Mutating a minibinder against a GIY-YIG nuclease family protein

The target is a GIY-YIG nuclease family protein from Idiomarina sp. 29L.

Target sequence: MSWFVYILKCSDNTYYTGVTKDLKRRVEEHNGDDKKAAKYTKSRRPVCLFWSEPHESRSSACQREAAIKRMRRTEKVELASGV

Starting binder: SEEGELSEEEQDIIVKSYFRQQLLLLYMEGGLSAITEESVRRVYRKIDDFMRKAGYSEAARKRFEEKMEKDPLKYGKEALREAQ

Computed backbone of the complex, before any changes:
């Protein structure tokens, strides 16, 4: 049973970071479910899955999420590129 | 913030990253057997649709299309390897 931290690239070229147990379902919700999508992503559709990382617990994933939200754009790009 | 227009290099980085993630999702759902020429082409169409709607350049779309035309299965398997 895994948690995922993920980064979406939004159409206004900003980034969104979240945590979920089901990456495919959550990305689909962001793009197409007005009730379940985050306000931020709903107004910036379409969004795409830019990066993800599995975590053993919700606590670990949330801690990583907070760290990623503080990253600059260039740091997020480096994360996804593996450099 | 440089959140306005994306450079051609940035567009390619994002497309490649999105492609990797889609291949990883396919693999998580059905293992290596889920990665076929057909499923990789479906991923291509999904990403191309995103690129059009998000305003990516025609050149970026063409570069991605050309990779799919050469050997979609090989390209997909390479992307999965890079995602793992």
């Amino acid at each position: 049973m895994s948690w995922f931290v993920y980064i979406l690239k939004c159409s206004d070229n900003t980034y969104y970071t979240g945590v979920t147990k089901d990456l495919k379902r959550r990305v689909e919700e962001h793009n197409g479910d007005d009730k379940k999508a985050a306000k931020y992503t709903k107004s910036r559709r379409p969004v795409c899955l830019f990066w993800s990382e599995p975590h053993e617990s919700r606590s670990s994933a949330c801690q990583r999420e907070a760290a990623i939200k503080r990253m600059r754009r260039t740091e997020k790009v480096e994360l996804a590129s593996g450099v | 913030s440089e959140e306005g227009e994306l450079s051609e290099e940035e567009q390619d980085i994002i497309v490649k990253s999105y492609f990797r993630q889609q291949l990883l999702l396919l693999y998580m759902e059905g293992g290596l057997s889920a990665i076929t020429e057909e499923s990789v082409r479906r991923v291509y169409r999904k990403i191309d649709d995103f690129m059009r709607k998000a305003g990516y350049s025609e050149a970026a779309r063409k570069r991605f299309e050309e990779k799919m035309e050469k050997d979609p299965l090989k390209y997909g398997k390479e992307a999965l390897r890079e995602a793992q």

All structures and binding effects here, however believable, are computed rather than measured.

Step 1. Problem: The starting binder is the first template. Its Glu2 rests on target Arg73, Phe50 covers target Pro46, Val47 and Cys48, and Tyr56 grazes target Lys9. What does E2D/F50H/Y56F do? Solution: It scores far below the template, with no reliable bound structure. The loss cannot be assigned to any one mutation.

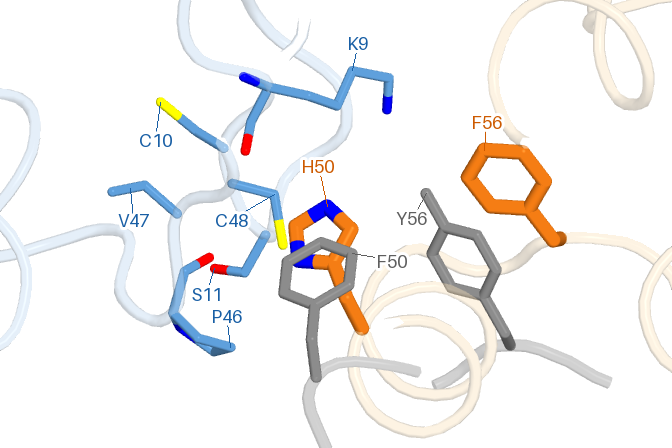
F50H and Y56F near target Lys9, Pro46 and Cys48, with old side chains gray, new ones orange and target residues blue. Only one of the repeated predictions is pictured each time, with dashes for its possible hydrogen bonds; the text counts only contacts that most of the models share.

Step 2. Problem: Binder Gly4 hydrogen-bonds through its backbone to target Asn13, and Tyr18 lies against target Cys48. How does G4E/Y18A fare? Solution: The calculation strongly disfavors it and cannot place it with confidence. Glutamate may restrict a loop that needs glycine's flexibility, while alanine may leave a gap.

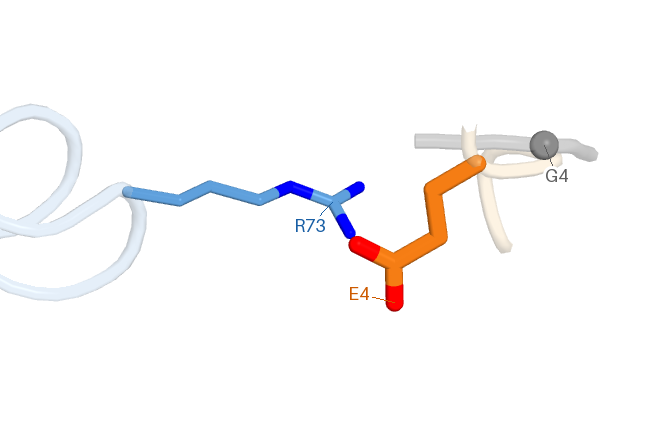
G4E laid onto the template's pose, near target Arg73.

Step 3. Problem: Binder Ser17 touches target Phe50 and hydrogen-bonds to its backbone, Leu25 meets target Leu23, and the binder's own Phe50 covers target Pro46 to Cys48. What follows from S17E/L25I/F50I? Solution: It is predicted to impair binding severely, and no dependable pose emerges. Glutamate cannot donate a hydrogen bond as serine can, and isoleucine's early branching may fit poorly.

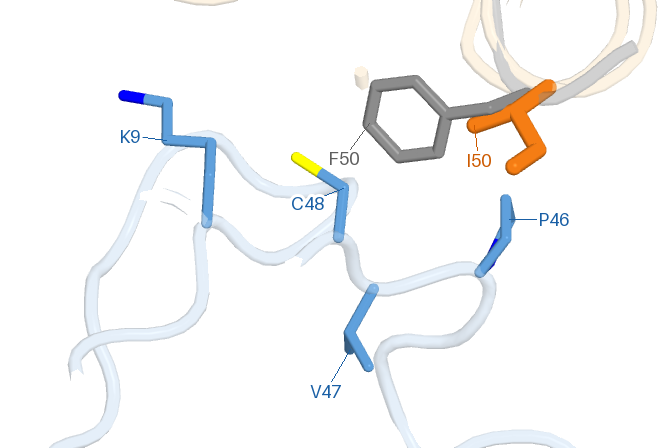
F50I on the template's pose, beside target Pro46, Val47 and Cys48.

Step 4. Problem: With binder Leu25 on target Leu23 and Tyr56 just reaching target Lys9, what is the effect of L25Q/Y56R? Solution: The variant scores far below the template, its placement uncertain. Plausibly, glutamine weakens a hydrophobic contact or arginine repels the target lysine.

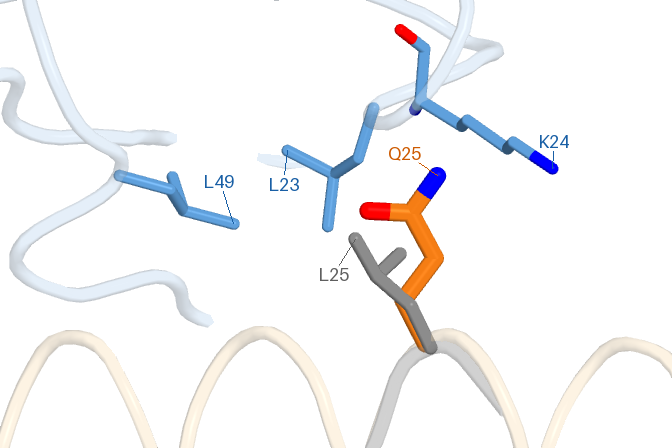
L25Q overlaid on the template's pose, near target Leu23, Lys24 and Leu49.

Step 5. Problem: Binder Glu2 contacts target Arg73, Tyr18 target Cys48, and Phe50 target Pro46 to Cys48. What about E2D/Y18I/F50H? Solution: The calculation favors it, and it becomes the template. Ile18 packs against target Lys9, Cys48 and Phe50, while His50 keeps Cys48 and Asp2 only brushes Arg73. Binder Glu10 loses its salt bridge to target Arg73, but Ile13, Ile14 and Gln21 gain contacts. Since step 1 shares the other two mutations, Ile18's broader packing is the likeliest cause, although Tyr56 also differs between the variants.

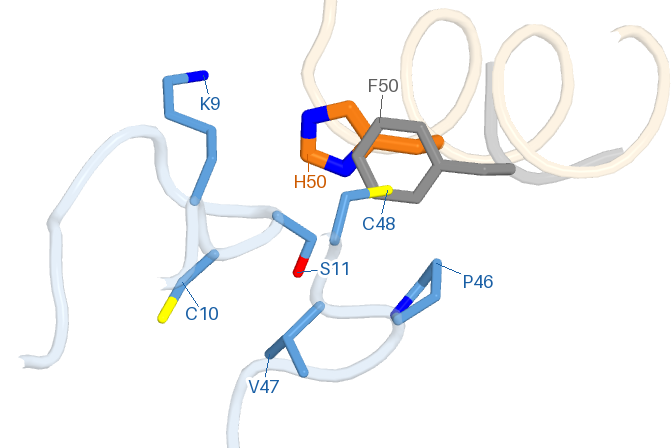
F50H beside target Lys9, Pro46, Val47 and Cys48.

Step 6. Problem: Binder Met28 sits on target Phe4, and the backbone of Ala54 hydrogen-bonds to target Asn13. How does M28Y/A54T compare? Solution: It scores well below the template. Tyr28 still meets target Phe4, while Thr54 touches target Ser11 and loses the Asn13 bond. Either larger side chain may crowd its site.

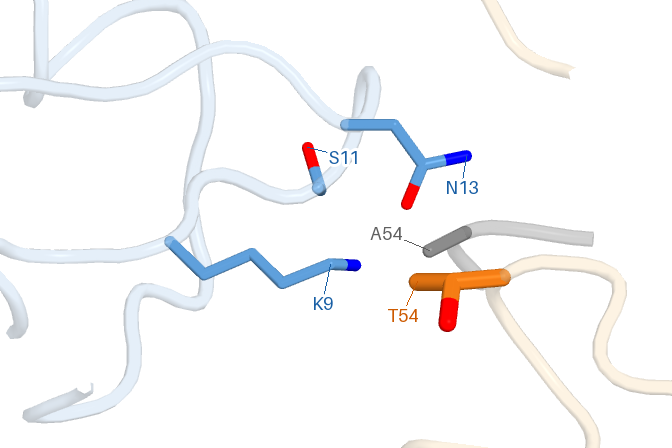
A54T near target Lys9, Ser11 and Asn13.

Step 7. Problem: Binder Glu3 skims target Arg73, and Arg20 hydrogen-bonds to the backbone of target Ala80. Gln21 lies along target Leu49 to Trp51 and bonds to Ser52. What does E3H/R20H/Q21E do? Solution: Predicted binding is badly impaired, with no trustworthy pose. Histidine may lack arginine's reach, and glutamate puts a charge against a largely nonpolar strand.

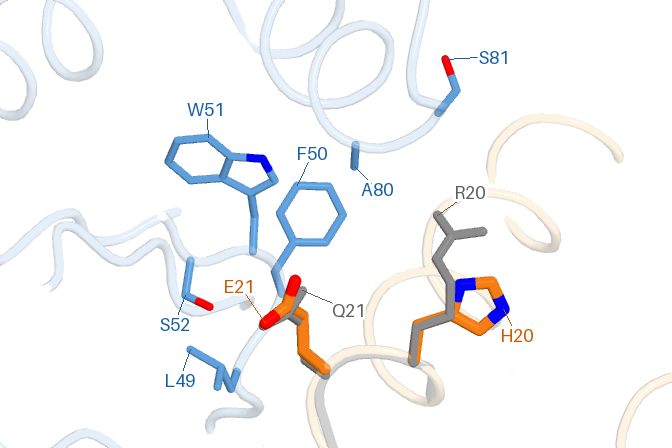
Q21E and R20H on the template's pose, near target Leu49 to Ser52 and Ala80.

Step 8. Problem: Binder Glu9 has no lasting target contact, while Ser17 touches target Phe50 and bonds to its backbone. Where does E9R/S17Q land? Solution: It scores above the template and replaces it. Gln17 keeps both interactions and also reaches target Ala80. Binder His50 now hydrogen-bonds to target Lys9 and the Pro46 backbone and touches Cys10, though binder Ile13 loosens from target Val77. Glutamine's length probably helps, but Arg9, still without a steady partner, could contribute through charge.

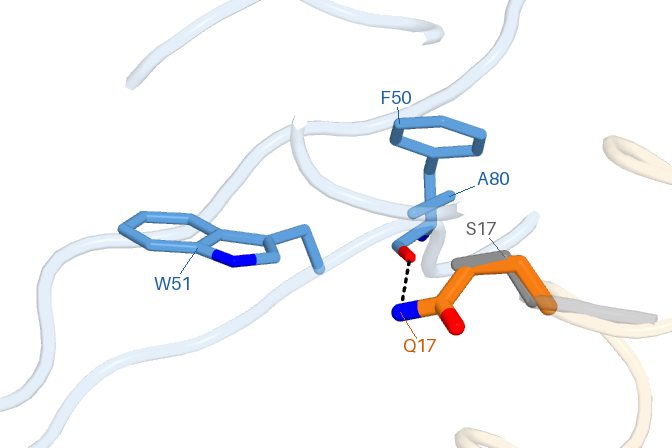
S17Q with target Phe50, Trp51 and Ala80.

Step 9. Problem: Binder Arg9 has no steady partner, Leu24 grazes target Ser52, and Tyr56 now hydrogen-bonds to target Lys9. What comes of R9Y/L24P/Y56H? Solution: It is heavily disfavored by the calculation, which finds no convincing complex. Proline is a natural suspect, since it disrupts backbone hydrogen bonding within the main binding helix.

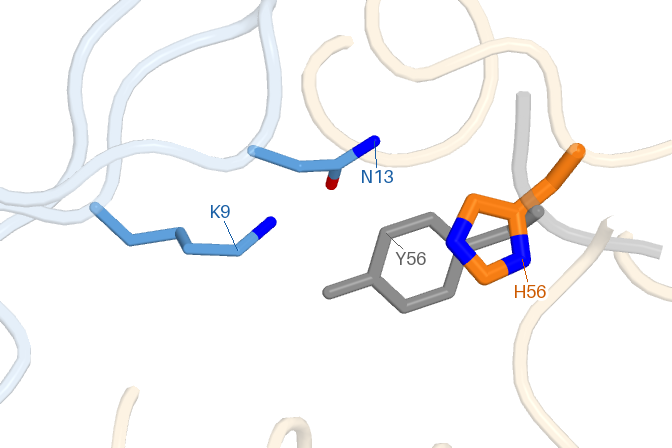
Y56H on the template's pose, near target Lys9 and Asn13.

Step 10. Problem: Binder Ile13 lightly touches target Val77, Ala80 and Ser81, and Leu25 contacts target Leu23, Lys24 and Leu49. Ala54 meets target Ser11 and Asn13. How does I13F/L25H/A54K score? Solution: It falls far below the template and cannot be positioned reliably. Histidine may suit the leucine patch poorly, and phenylalanine or lysine may be too bulky.

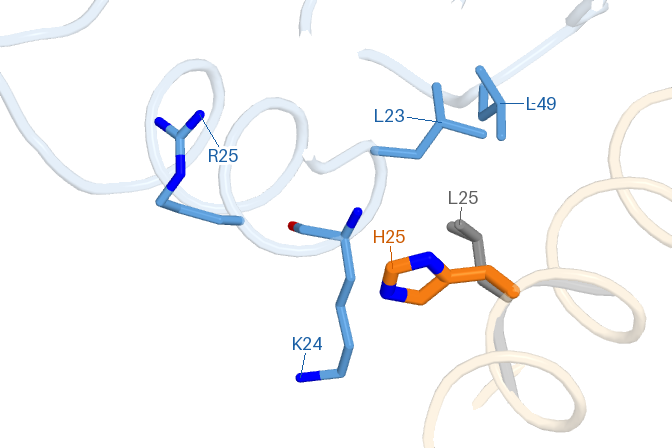
L25H laid onto the template's pose, near target Leu23, Lys24 and Leu49.

Step 11. Problem: Binder Ile18 packs against target Lys9, Cys48 and Phe50, Gln21 spans target Leu49 to Ser52, and Ala54 meets target Ser11 and Asn13. What does I18M/Q21T/A54P change? Solution: The calculation strongly disfavors it. Met18 loses target Phe50, Thr21 bonds to the target Leu49 backbone but misses Trp51 and Ser52, and Pro54 only brushes target Asn13. Binder His50 and Lys53 both lose target Pro46. These losses apparently outweigh a new salt bridge from binder Glu3 to target Arg72.

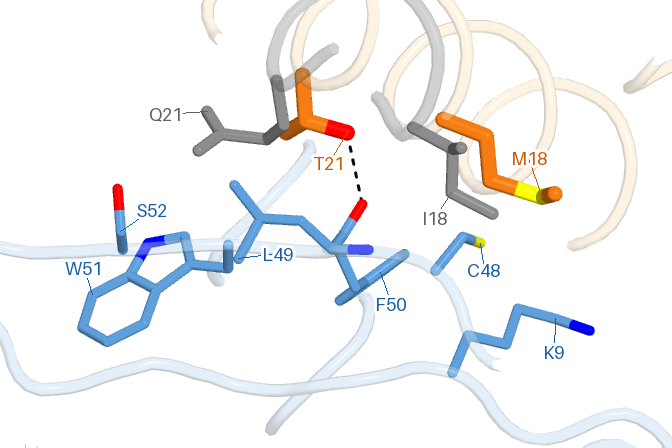
Q21T and I18M against target Lys9 and Cys48 to Ser52.

Step 12. Problem: Binder Ile13 lies lightly by target Val77, Leu25 occupies the target Leu23 and Leu49 patch, and Tyr56 bonds to target Lys9. What is expected of I13L/L25F/Y56Q? Solution: It is predicted to impair binding greatly, leaving the pose unresolved. Positions 13 and 25 stay hydrophobic, so shape may matter, though the change at 56 clouds that inference.

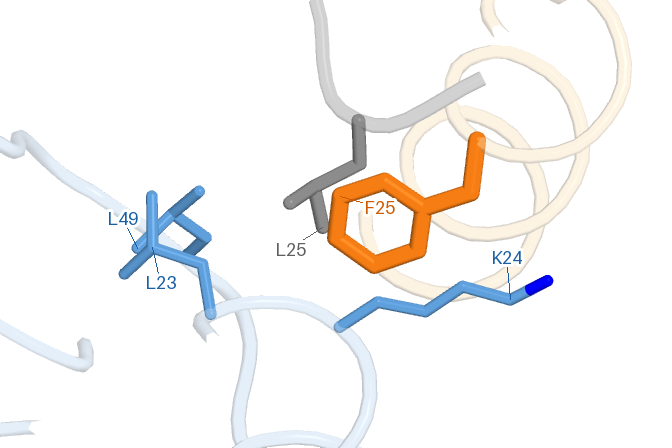
L25F on the template's pose, beside target Leu23, Lys24 and Leu49.

Step 13. Problem: Binder Glu5 and Met68 make no steady target contact, and Glu29 leans on target Lys24. How does E5P/E29A/M68V fare? Solution: It is predicted to improve binding and becomes the template. Pro5 grazes target Arg73, Ala29 still touches target Lys24, and Val68 remains off the interface. Binder Gly4 gains a backbone hydrogen bond to target Arg73, Ile13 settles on target Ala80, and Gln21 adds a bond to the target Ser52 backbone. Proline may steady the loop, but its share is not isolated.

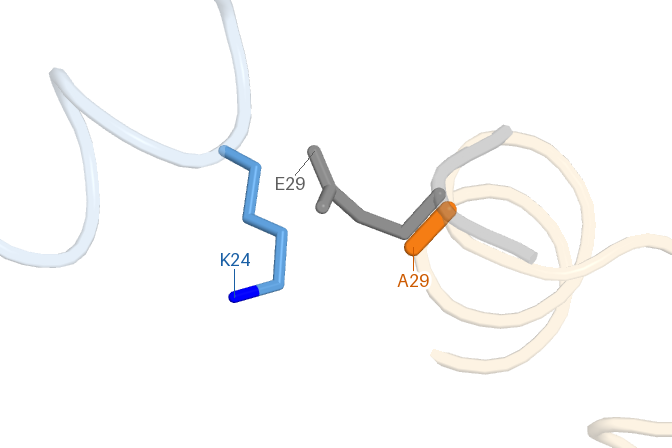
E29A next to target Lys24.

Step 14. Problem: Binder Gly4 bonds through its backbone to target Arg73, and Tyr56 bonds to target Lys9. What does G4E/Y56F do? Solution: It scores far below the template, with no credible pose. Glutamate might distort the loop as suggested in step 2, and phenylalanine lacks tyrosine's hydroxyl; this pair alone cannot separate the effects.

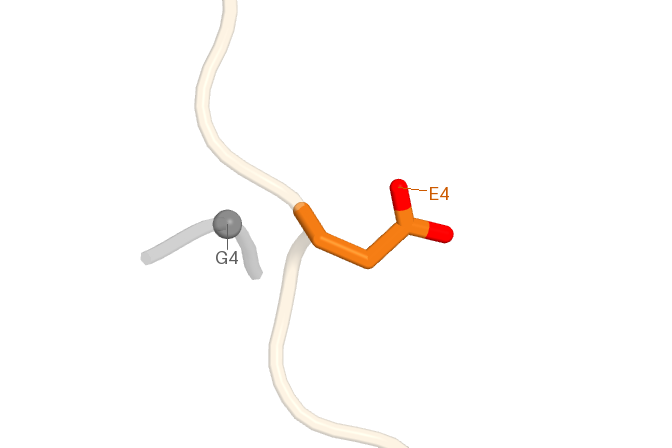
G4E on the template's pose, with no target residue near enough to draw.

Step 15. Problem: Binder Gly4 holds target Arg73, Ser33 has no regular partner, and Asp49 skims target Pro46. What results from G4E/S33E/D49H? Solution: The calculation again disfavors the variant sharply and leaves its placement uncertain. The other two positions hardly touch the target, so suspicion falls on losing glycine.

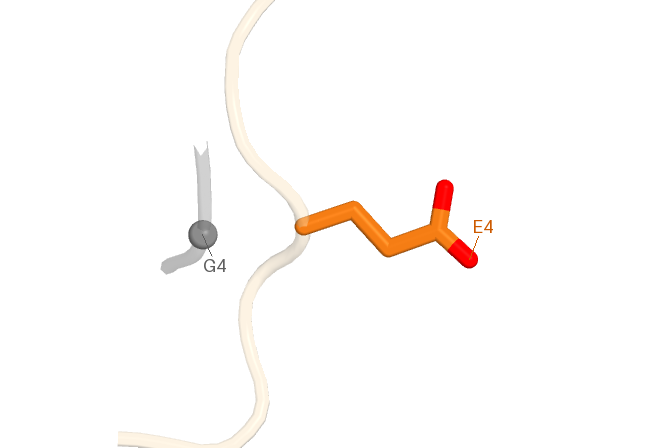
G4E overlaid on the template's pose, without any target residue close enough to show.

Step 16. Problem: Binder Glu3 brushes target Arg73, Tyr56 bonds to target Lys9, and Lys62 has no steady contact. How does E3N/Y56F/K62E compare? Solution: It scores about level with the template, which is retained. Asn3 and Glu62 have no lasting partners, and Phe56 packs on target Lys9. The hydroxyl thus seems dispensable here, pointing to G4E as the problem in step 14.

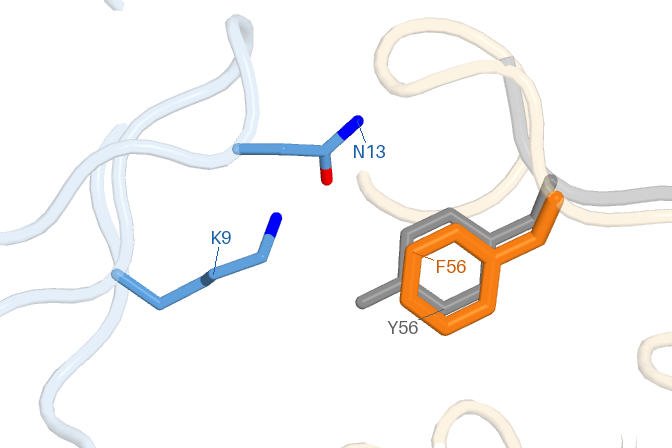
Y56F beside target Lys9 and Asn13.

Step 17. Problem: Binder Gln21 runs along target Leu49 to Trp51 and bonds to the side chain and backbone of Ser52. Gln22 grazes target Leu49, and Lys53 rests on target Pro46. What does Q21M/Q22Y/K53F do? Solution: Predicted binding is severely impaired, and no reliable complex forms in the model. Methionine cannot reproduce the amide's hydrogen bonds, and the new rings may add crowding.

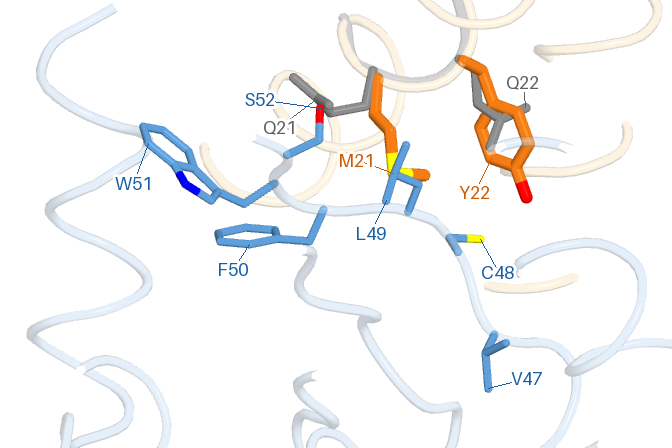
Q21M and Q22Y on the template's pose, along target Val47 to Ser52.

The best design is the template from step 13, carrying E2D/E5P/E9R/S17Q/Y18I/E29A/F50H/M68V. It scores far above the starting binder, and its interface is predicted with confidence.

Final binder: SDEGPLSEREQDIIVKQIFRQQLLLLYMAGGLSAITEESVRRVYRKIDDHMRKAGYSEAARKRFEEKVEKDPLKYGKEALREAQ

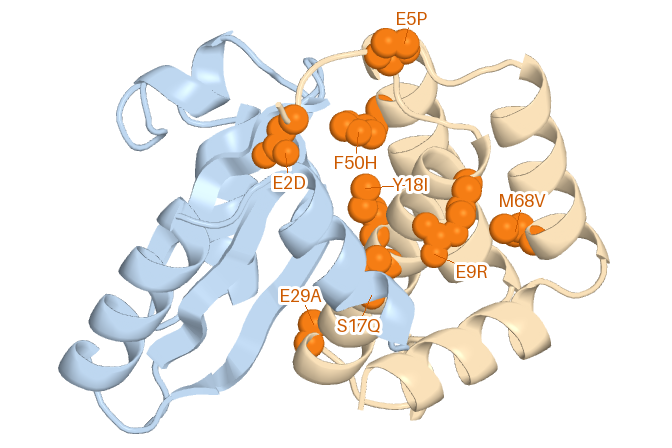
The final complex, with the target pale blue, the binder pale orange and the side chains changed from the start as orange spheres.

What does this target want? The predictions favor a helix laid along the target strand from Cys48 to Ser52. Binder Gln17 and Gln21 supply neutral amides that hydrogen-bond to that strand, while Ile14 and Ile18 pack against target Lys9 and Phe50. On one flank, binder Ile13 and Arg20 engage target Ala80. On the other, binder Leu25 fits target Leu23 and Leu49, and Met28 covers target Phe4.

From the second helix, the predictions favor His50 bonding to target Lys9 and Pro46, a small Ala54 beside target Ser11 and Asn13, and tyrosine or phenylalanine just beyond at 56. Target Arg73 is held by the binder's opening loop, including the Gly4 backbone, and by a salt bridge from Glu10, present again in the final model.

The calculations argue against glutamate at binder position 4, proline within the binding helices, and the replacements tried for Gln21, Leu25 and Ala54. All of these were tested alongside other mutations, so each warning is an inference.